Designing a minibinder for a DUF3253 protein

The target is a DUF3253 domain-containing protein from the fungal order Botryosphaeriales.

Target sequence: MASVDPLRRRLDALLSARTYPKSICPSEVARALTAQDLAFHGAAHWRDLMPDIRARLWQMRVRGEVDILQRGEPIARHVALEDIKGPIRARRVKVAEGS

Starting binder, 79 residues: NEEELFELLEREFEDMDEIFDALYWVEKEIEKKKGVSAELIERFQRLLNDREKKIKDPEDKEFYKKEVKEFLEFLRKNQ

Computed backbone of the complex, before any changes:
């Protein structure tokens, strides 16, 4: 059973609570962390975790779990994380609706 | 350049947290450029103060003011 760290837990919780097509942004995740969560990740301030959150969202996108958006539009397929300029948002990929 | 940085913050944001994400991005770019003009700092201050007026929730407004103050202090240290 894979262990889920506090950052992953908060990221998953926010993504799941946000009703499609609404999205979240990395700062929203970072600000949701408690002081205990920050200490677990060795961070002094919520800003310290922004690169980690962006990287985790990128990996989820590679796995097909989320869409990453800028200015309301999905980013181009060939754009690498280090080449993304400016703020991003993320949302879970739309789940097939029931029968 | 400094006009590109200003444009990152001049746009419409969906919510307050997206603004904070943009502030973070600007901070990192200024660290890479190793400086920011007093003129740009003044432009940022005016822009961000105007956006403060759109925030209705008192707790959100106070948090926003604190984050903007820290952002401006960061910029002044990087002049």
């Amino acid at each position: 059973m894979a262990s889920v760290d506090p950052l992953r837990r908060r990221l998953d919780a926010l993504l799941s609570a946000r009703t499609y097509p609404k999205s979240i942004c990395p700062s929203e995740v970072a600000r949701a962390l408690t002081a205990q969560d920050l200490a677990f990740h060795g961070a002094a301030h919520w800003r310290d975790l922004m690169p980690d959150i962006r990287a985790r969202l990128w990996q989820m996108r590679v796995r097909g779990e989320v869409d990453i958006l800028q200015r309301g539009e999905p980013i181009a397929r060939h754009v690498a994380l280090e080449d993304i300029k400016g703020p991003i948002r993320a949302r879970r990929v739309k789940v097939a609706e029931g029968s | 350049n400094e006009e590109e940085l200003f444009e990152l913050l001049e746009r419409e944001f969906e919510d307050m947290d997206e603004i904070f994400d943009a502030l973070y991005w600007v901070e990192k770019e200024i660290e890479k450029k190793k400086g920011v003009s007093a003129e740009l700092i003044e432009r940022f201050q005016r822009l961000l103060n105007d956006r403060e007026k759109k925030i209705k929730d008192p707790e959100d407004k106070e948090f926003y003011k604190k984050e903007v103050k820290e952002f401006l202090e960061f910029l002044r240290k990087n002049q």

The target's site combines helical residues, including P26, E28, R31, W46, R47 and M50, with a loop spanning I84 to I88 and the strand residue R89. All structures and binding outcomes here are computed predictions, not measurements. Each mutant carries substitutions in the best binder so far, called the reference, initially the starting binder.

1. Q: Binder Y24, in helix 2, rests against target M50 and P51. With Y24M, is binding tightened or loosened? A: Seemingly neither, by prediction, and the reference stays. Methionine keeps target M50 but trades P51 for R47, which suggests a roughly even exchange.

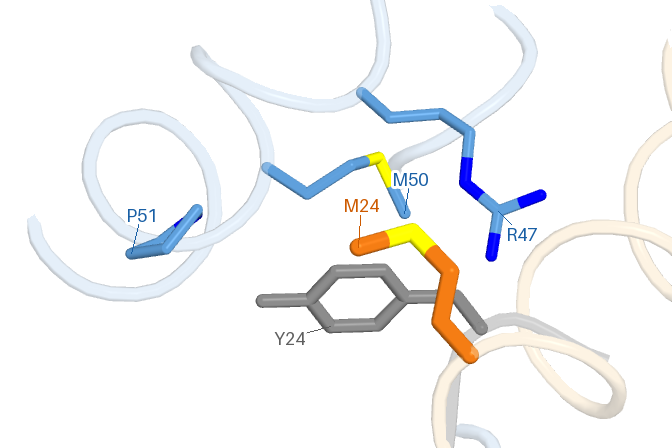
Y24M is shown with the old side chain gray, the new one orange, and target R47, M50 and P51 blue. These views use one predicted model apiece and draw its polar contacts as dashes; the description keeps to bonds found in a majority of the models.

2. Q: Binder F13, in a loop, only grazes target P87. How does F13V affect recognition? A: Predicted recognition looks essentially the same, and the substitution is not kept. Valine makes no lasting target contact. New packing elsewhere may offset the loss of binder E14's salt bridge to target R89.

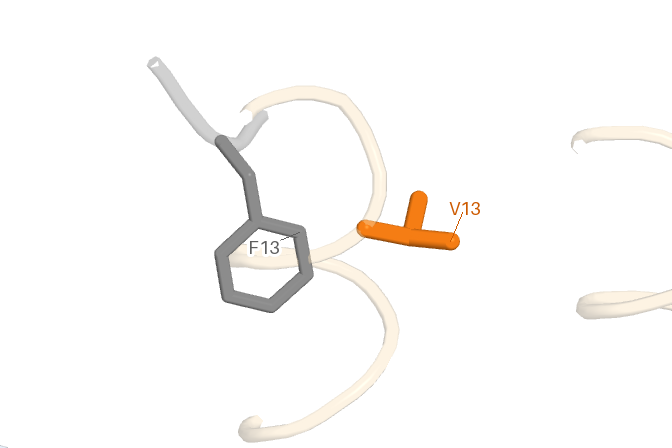
F13V is shown with the old binder overlaid on the new pose and no target residue near enough to draw.

3. Q: Binder E70, in helix 4, forms a salt bridge with target R47. Does E70I damage the interface? A: No, binding is predicted to hold, and the reference is unchanged. Isoleucine lies against the same arginine, so nonpolar contact may compensate for the lost charge pair.

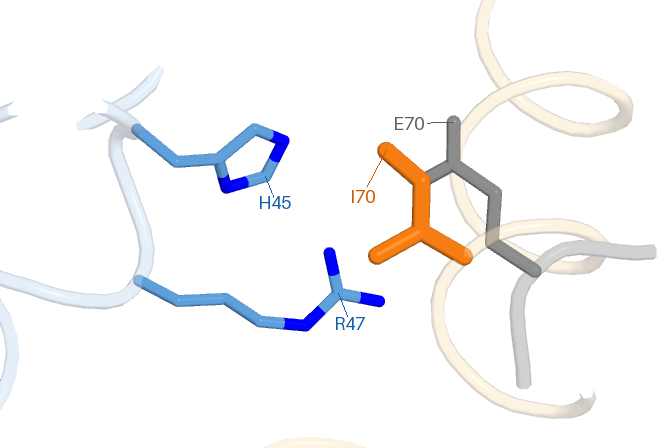
E70I is shown beside target H45 and R47.

4. Q: Consider Y24W, replacing the tyrosine that touches target M50 and P51. Does it raise, lower or preserve binding? A: It raises predicted binding greatly, and this mutant becomes the reference. Tryptophan keeps both contacts and adds target R47 and R54. Its broad ring probably spans a surface that tyrosine and methionine only partly cover.

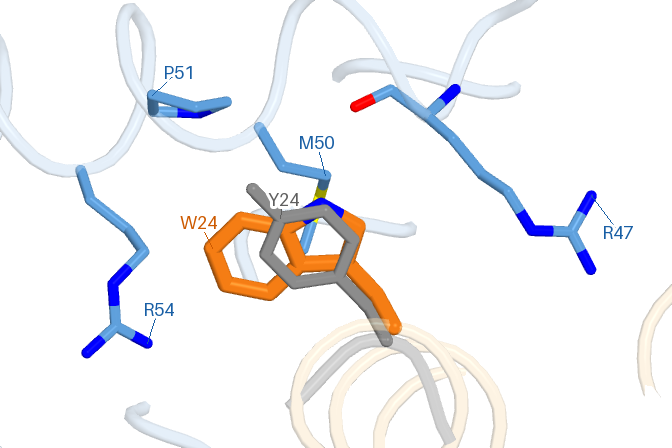
Y24W is shown with target R47, M50, P51 and R54.

5. Q: Binder E14, in the loop, leans on target R89 and pairs with its charge. Could E14S give a tighter hold? A: No, the modelled hold is looser, so E14 stays. Serine scarcely reaches the arginine, and the missing salt bridge is the likely cost.

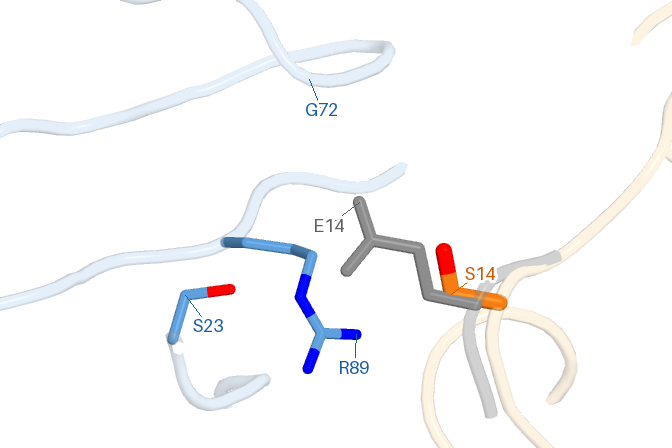
E14S is shown near target S23, G72 and R89.

6. Q: Binder D21, in helix 2, sits against target P26, M50 and P87. With D21N, is binding tightened or loosened? A: Greatly loosened, by prediction, and the mutant is dropped. Asparagine touches target C25 and P87 and hydrogen-bonds to the I88 backbone, but leaves P26 and M50. Binder E14 also loses its bridge to target R89. These losses may outweigh the hydrogen bond.

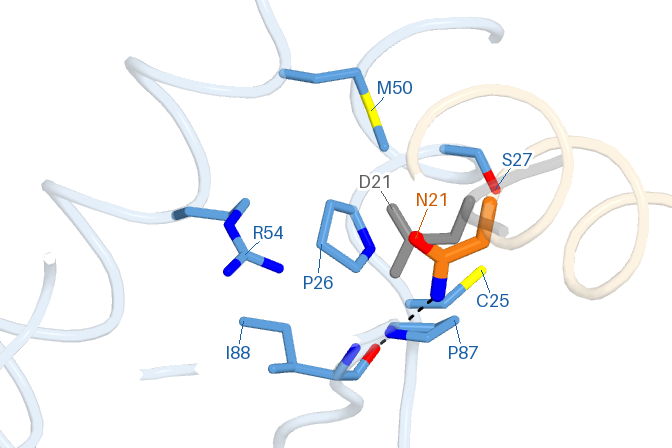
D21N is shown among target C25, P26, S27, M50, R54, P87 and I88.

7. Q: Binder K66, in helix 4, just brushes target H45. What does K66H do to recognition? A: Computed recognition is about the same, and the reference stands. Histidine finds no stable partner, consistent with a peripheral position.

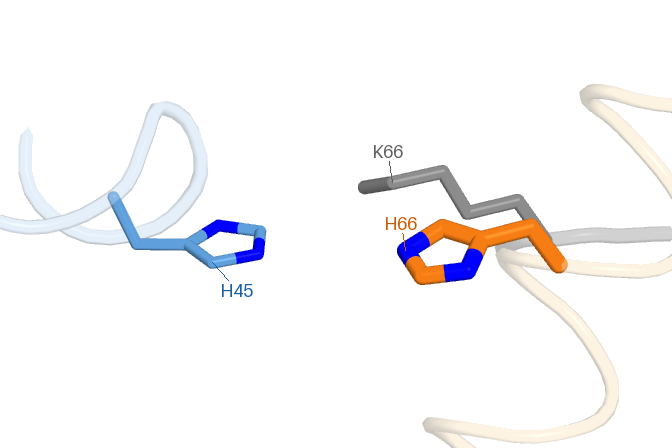
K66H is shown with target H45.

8. Q: Binder D17 forms a salt bridge with target R31 and a backbone hydrogen bond to S27, while touching the like-charged E28. Binder D21 meets target P26, M50 and P87. Does D17S+D21F damage the interface? A: No, it is predicted to benefit binding, and the pair enters the reference. Serine gives up the salt bridge, keeps the hydrogen bond and touches target C25 and E28. Phenylalanine retains its predecessor's contacts and adds target C25, R54, G86 and I88. Less repulsion and fuller packing may both help, but neither substitution is tested alone.

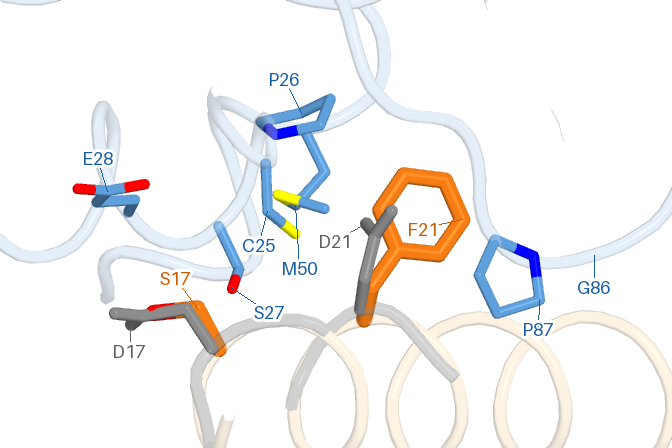
D17S+D21F is shown with target C25, P26, S27, E28, M50, G86 and P87.

9. Q: Binder W25 lies against target R54, I84, K85 and G86, while binder E67 touches and hydrogen-bonds to target W46 and pairs with R47. Consider W25T+E67L. Does it raise, lower or preserve binding? A: It lowers predicted binding sharply and is discarded. The mutant cannot be placed reliably on the target, so its contacts are unknown. Losing the large ring, the carboxylate or both could be responsible.

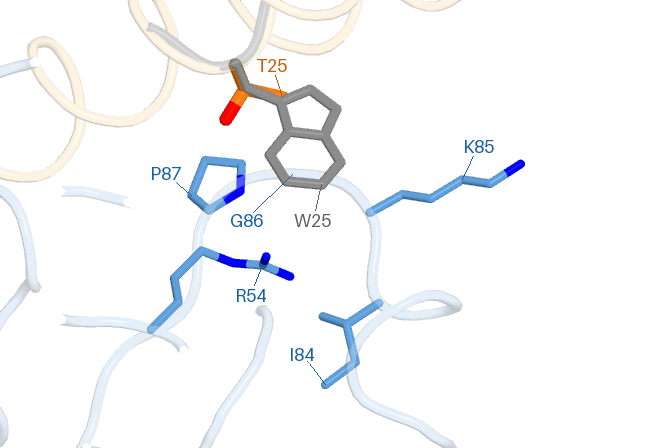
W25T is shown with the mutant overlaid on the earlier pose, beside target R54, I84, K85, G86 and P87.

10. Q: Binder E18, in helix 2, rests on target R89 in a salt bridge. Could E18S give a tighter hold? A: No, a looser hold is expected, and E18 remains. Serine hydrogen-bonds to the arginine, but this neutral contact apparently cannot replace the charge pair and packing.

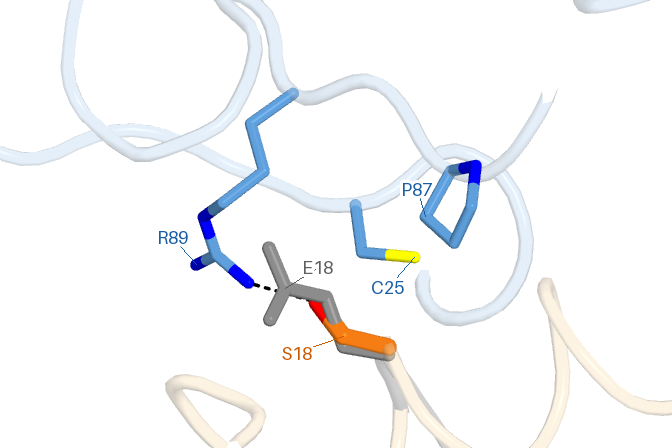
E18S is shown near target C25, P87 and R89.

11. Q: Binder D15, in the loop, pairs with target R89 near the like-charged E28. Binder F21 nestles among target C25, P26, M50, R54 and G86 to I88. With D15H+F21Y, is binding tightened or loosened? A: Loosened, as modelled, so neither substitution is kept. Tyrosine preserves the ring's contacts and adds a hydrogen bond to target R54. Histidine touches target R89 without a salt bridge, and binder E14 loses its bridge too. Weaker charge pairing is a plausible cause, though the added hydroxyl may also carry a cost.

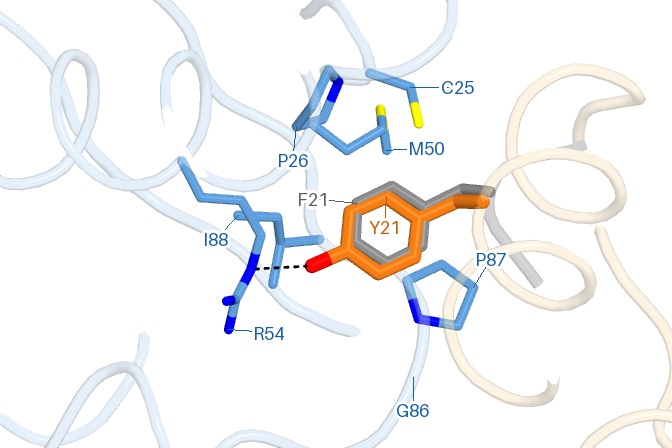
F21Y is shown among target C25, P26, M50, R54, G86, P87 and I88.

12. Q: Binder R11 touches the like-charged target R71, and binder D15 pairs with target R89 close to E28. How does R11M+D15M affect recognition? A: Predicted recognition suffers badly, leaving the reference in place. Binder M11 contacts target R71, and binder M15 contacts target E28 and R89. Both repulsions disappear, but the lost salt bridge may matter more. The two substitutions' effects cannot be separated.

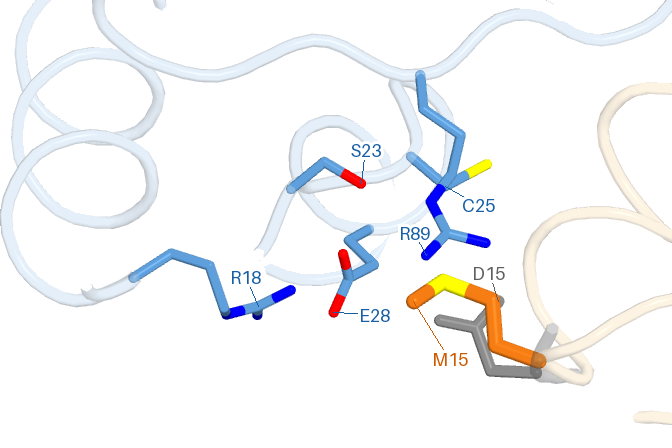
D15M is shown with target R18, S23, C25, E28 and R89.

13. Q: Binder E14 offers target R89 both packing and an opposite charge. Does E14M damage the interface? A: Yes, predicted binding suffers, and glutamate is retained. Methionine still lies against the arginine. Since serine also falls short here, charge is probably what counts.

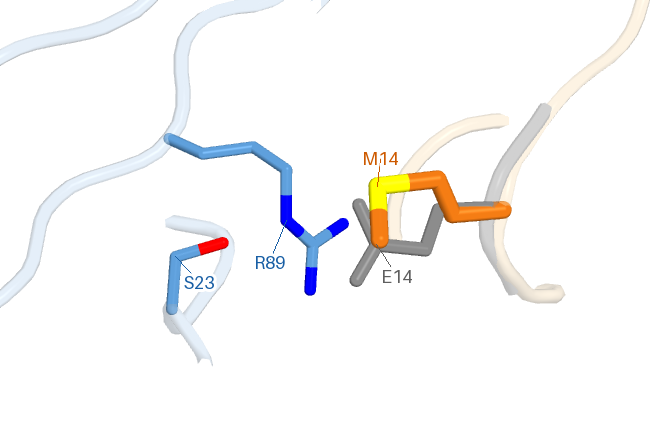
E14M is shown beside target S23 and R89.

14. Q: Binder E27, in helix 2, lies along target R47 and forms a salt bridge with it. Consider E27D. Does it raise, lower or preserve binding? A: It lowers computed binding greatly and is set aside. No dependable binding arrangement emerges. Aspartate keeps the charge, so its shorter reach or weaker helix preference may be to blame.

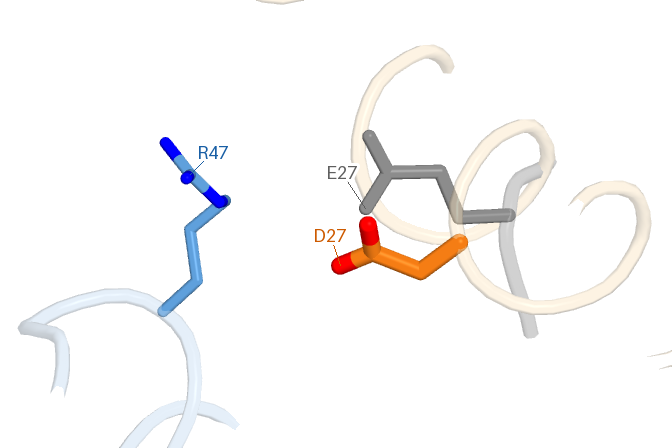
E27D is shown with target R47.

15. Q: Binder F13 makes only glancing contact with target P87. Could F13L give a tighter hold? A: No, the predicted hold is far looser, so F13 stays. Leucine has no persistent target contact, but neither does valine, which is tolerated in the starting binder. The contacts do not explain this result.

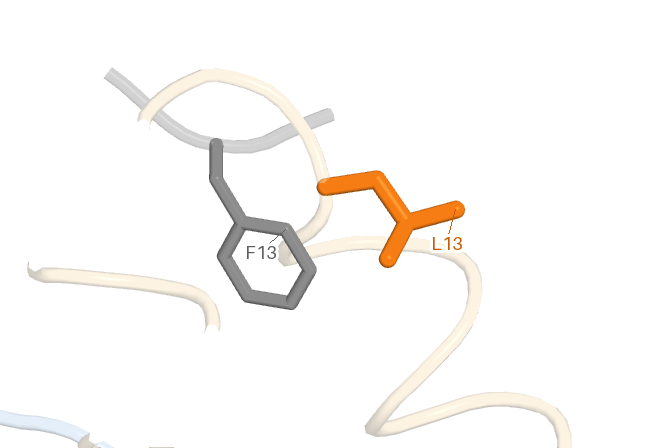
F13L is shown with the old binder overlaid on the new pose and no target residue within drawing range.

16. Q: Binder F63, in helix 4, rests against target R31. With F63T, is binding tightened or loosened? A: Tightened, by prediction, making this mutant the reference. Threonine hardly touches that arginine, but binder E67 gains a salt bridge to it. Removing the bulky ring may let the charges meet.

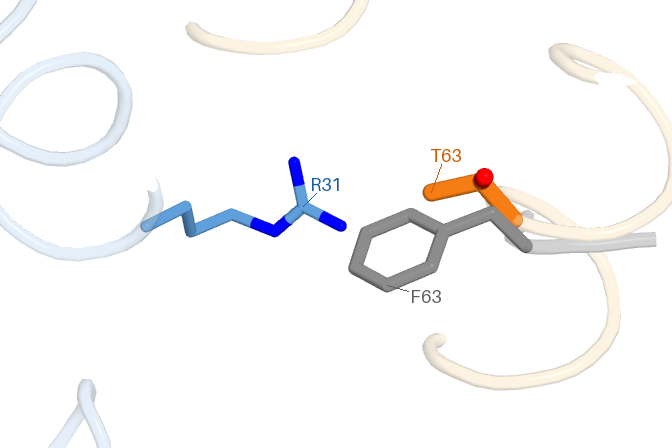
F63T is shown beside target R31.

The best design overall is D17S+D21F+Y24W+F63T. It is predicted to bind far better than the starting binder, with a confidently modelled interface.

Final sequence: NEEELFELLEREFEDMSEIFFALWWVEKEIEKKKGVSAELIERFQRLLNDREKKIKDPEDKETYKKEVKEFLEFLRKNQ

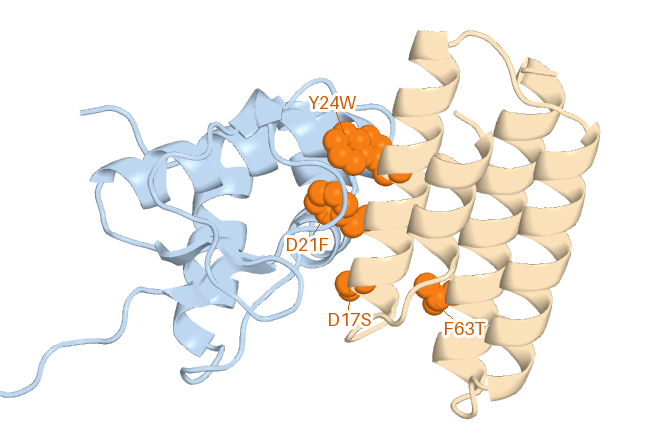
The final complex is shown with the target pale blue, the binder pale orange and the side chains changed from the start as orange spheres.

For this target, the predictions favor an aromatic face on binder helix 2, flanked by acids. Binder W24 covers target R47, M50, P51 and R54, and binder F21, introduced together with the small, neutral S17, fits between target P26, M50 and the loop around P87. Binder F20 and W25 complete the face, although F20 is never varied and W25 changes only alongside E67.

Around this face, the predictions favor binder E14, D15 and E18 at target R89, and binder E27 and E67 at target R47. A small threonine at binder position 63 appears to let E67 reach target R31 as well, while binder positions 66 and 70 tolerate the substitutions tried. The changes to avoid, on these predictions, are neutralizing the acids around target R89, shortening binder E27, replacing binder W25 and E67 together, and placing asparagine at binder position 21 or leucine at 13.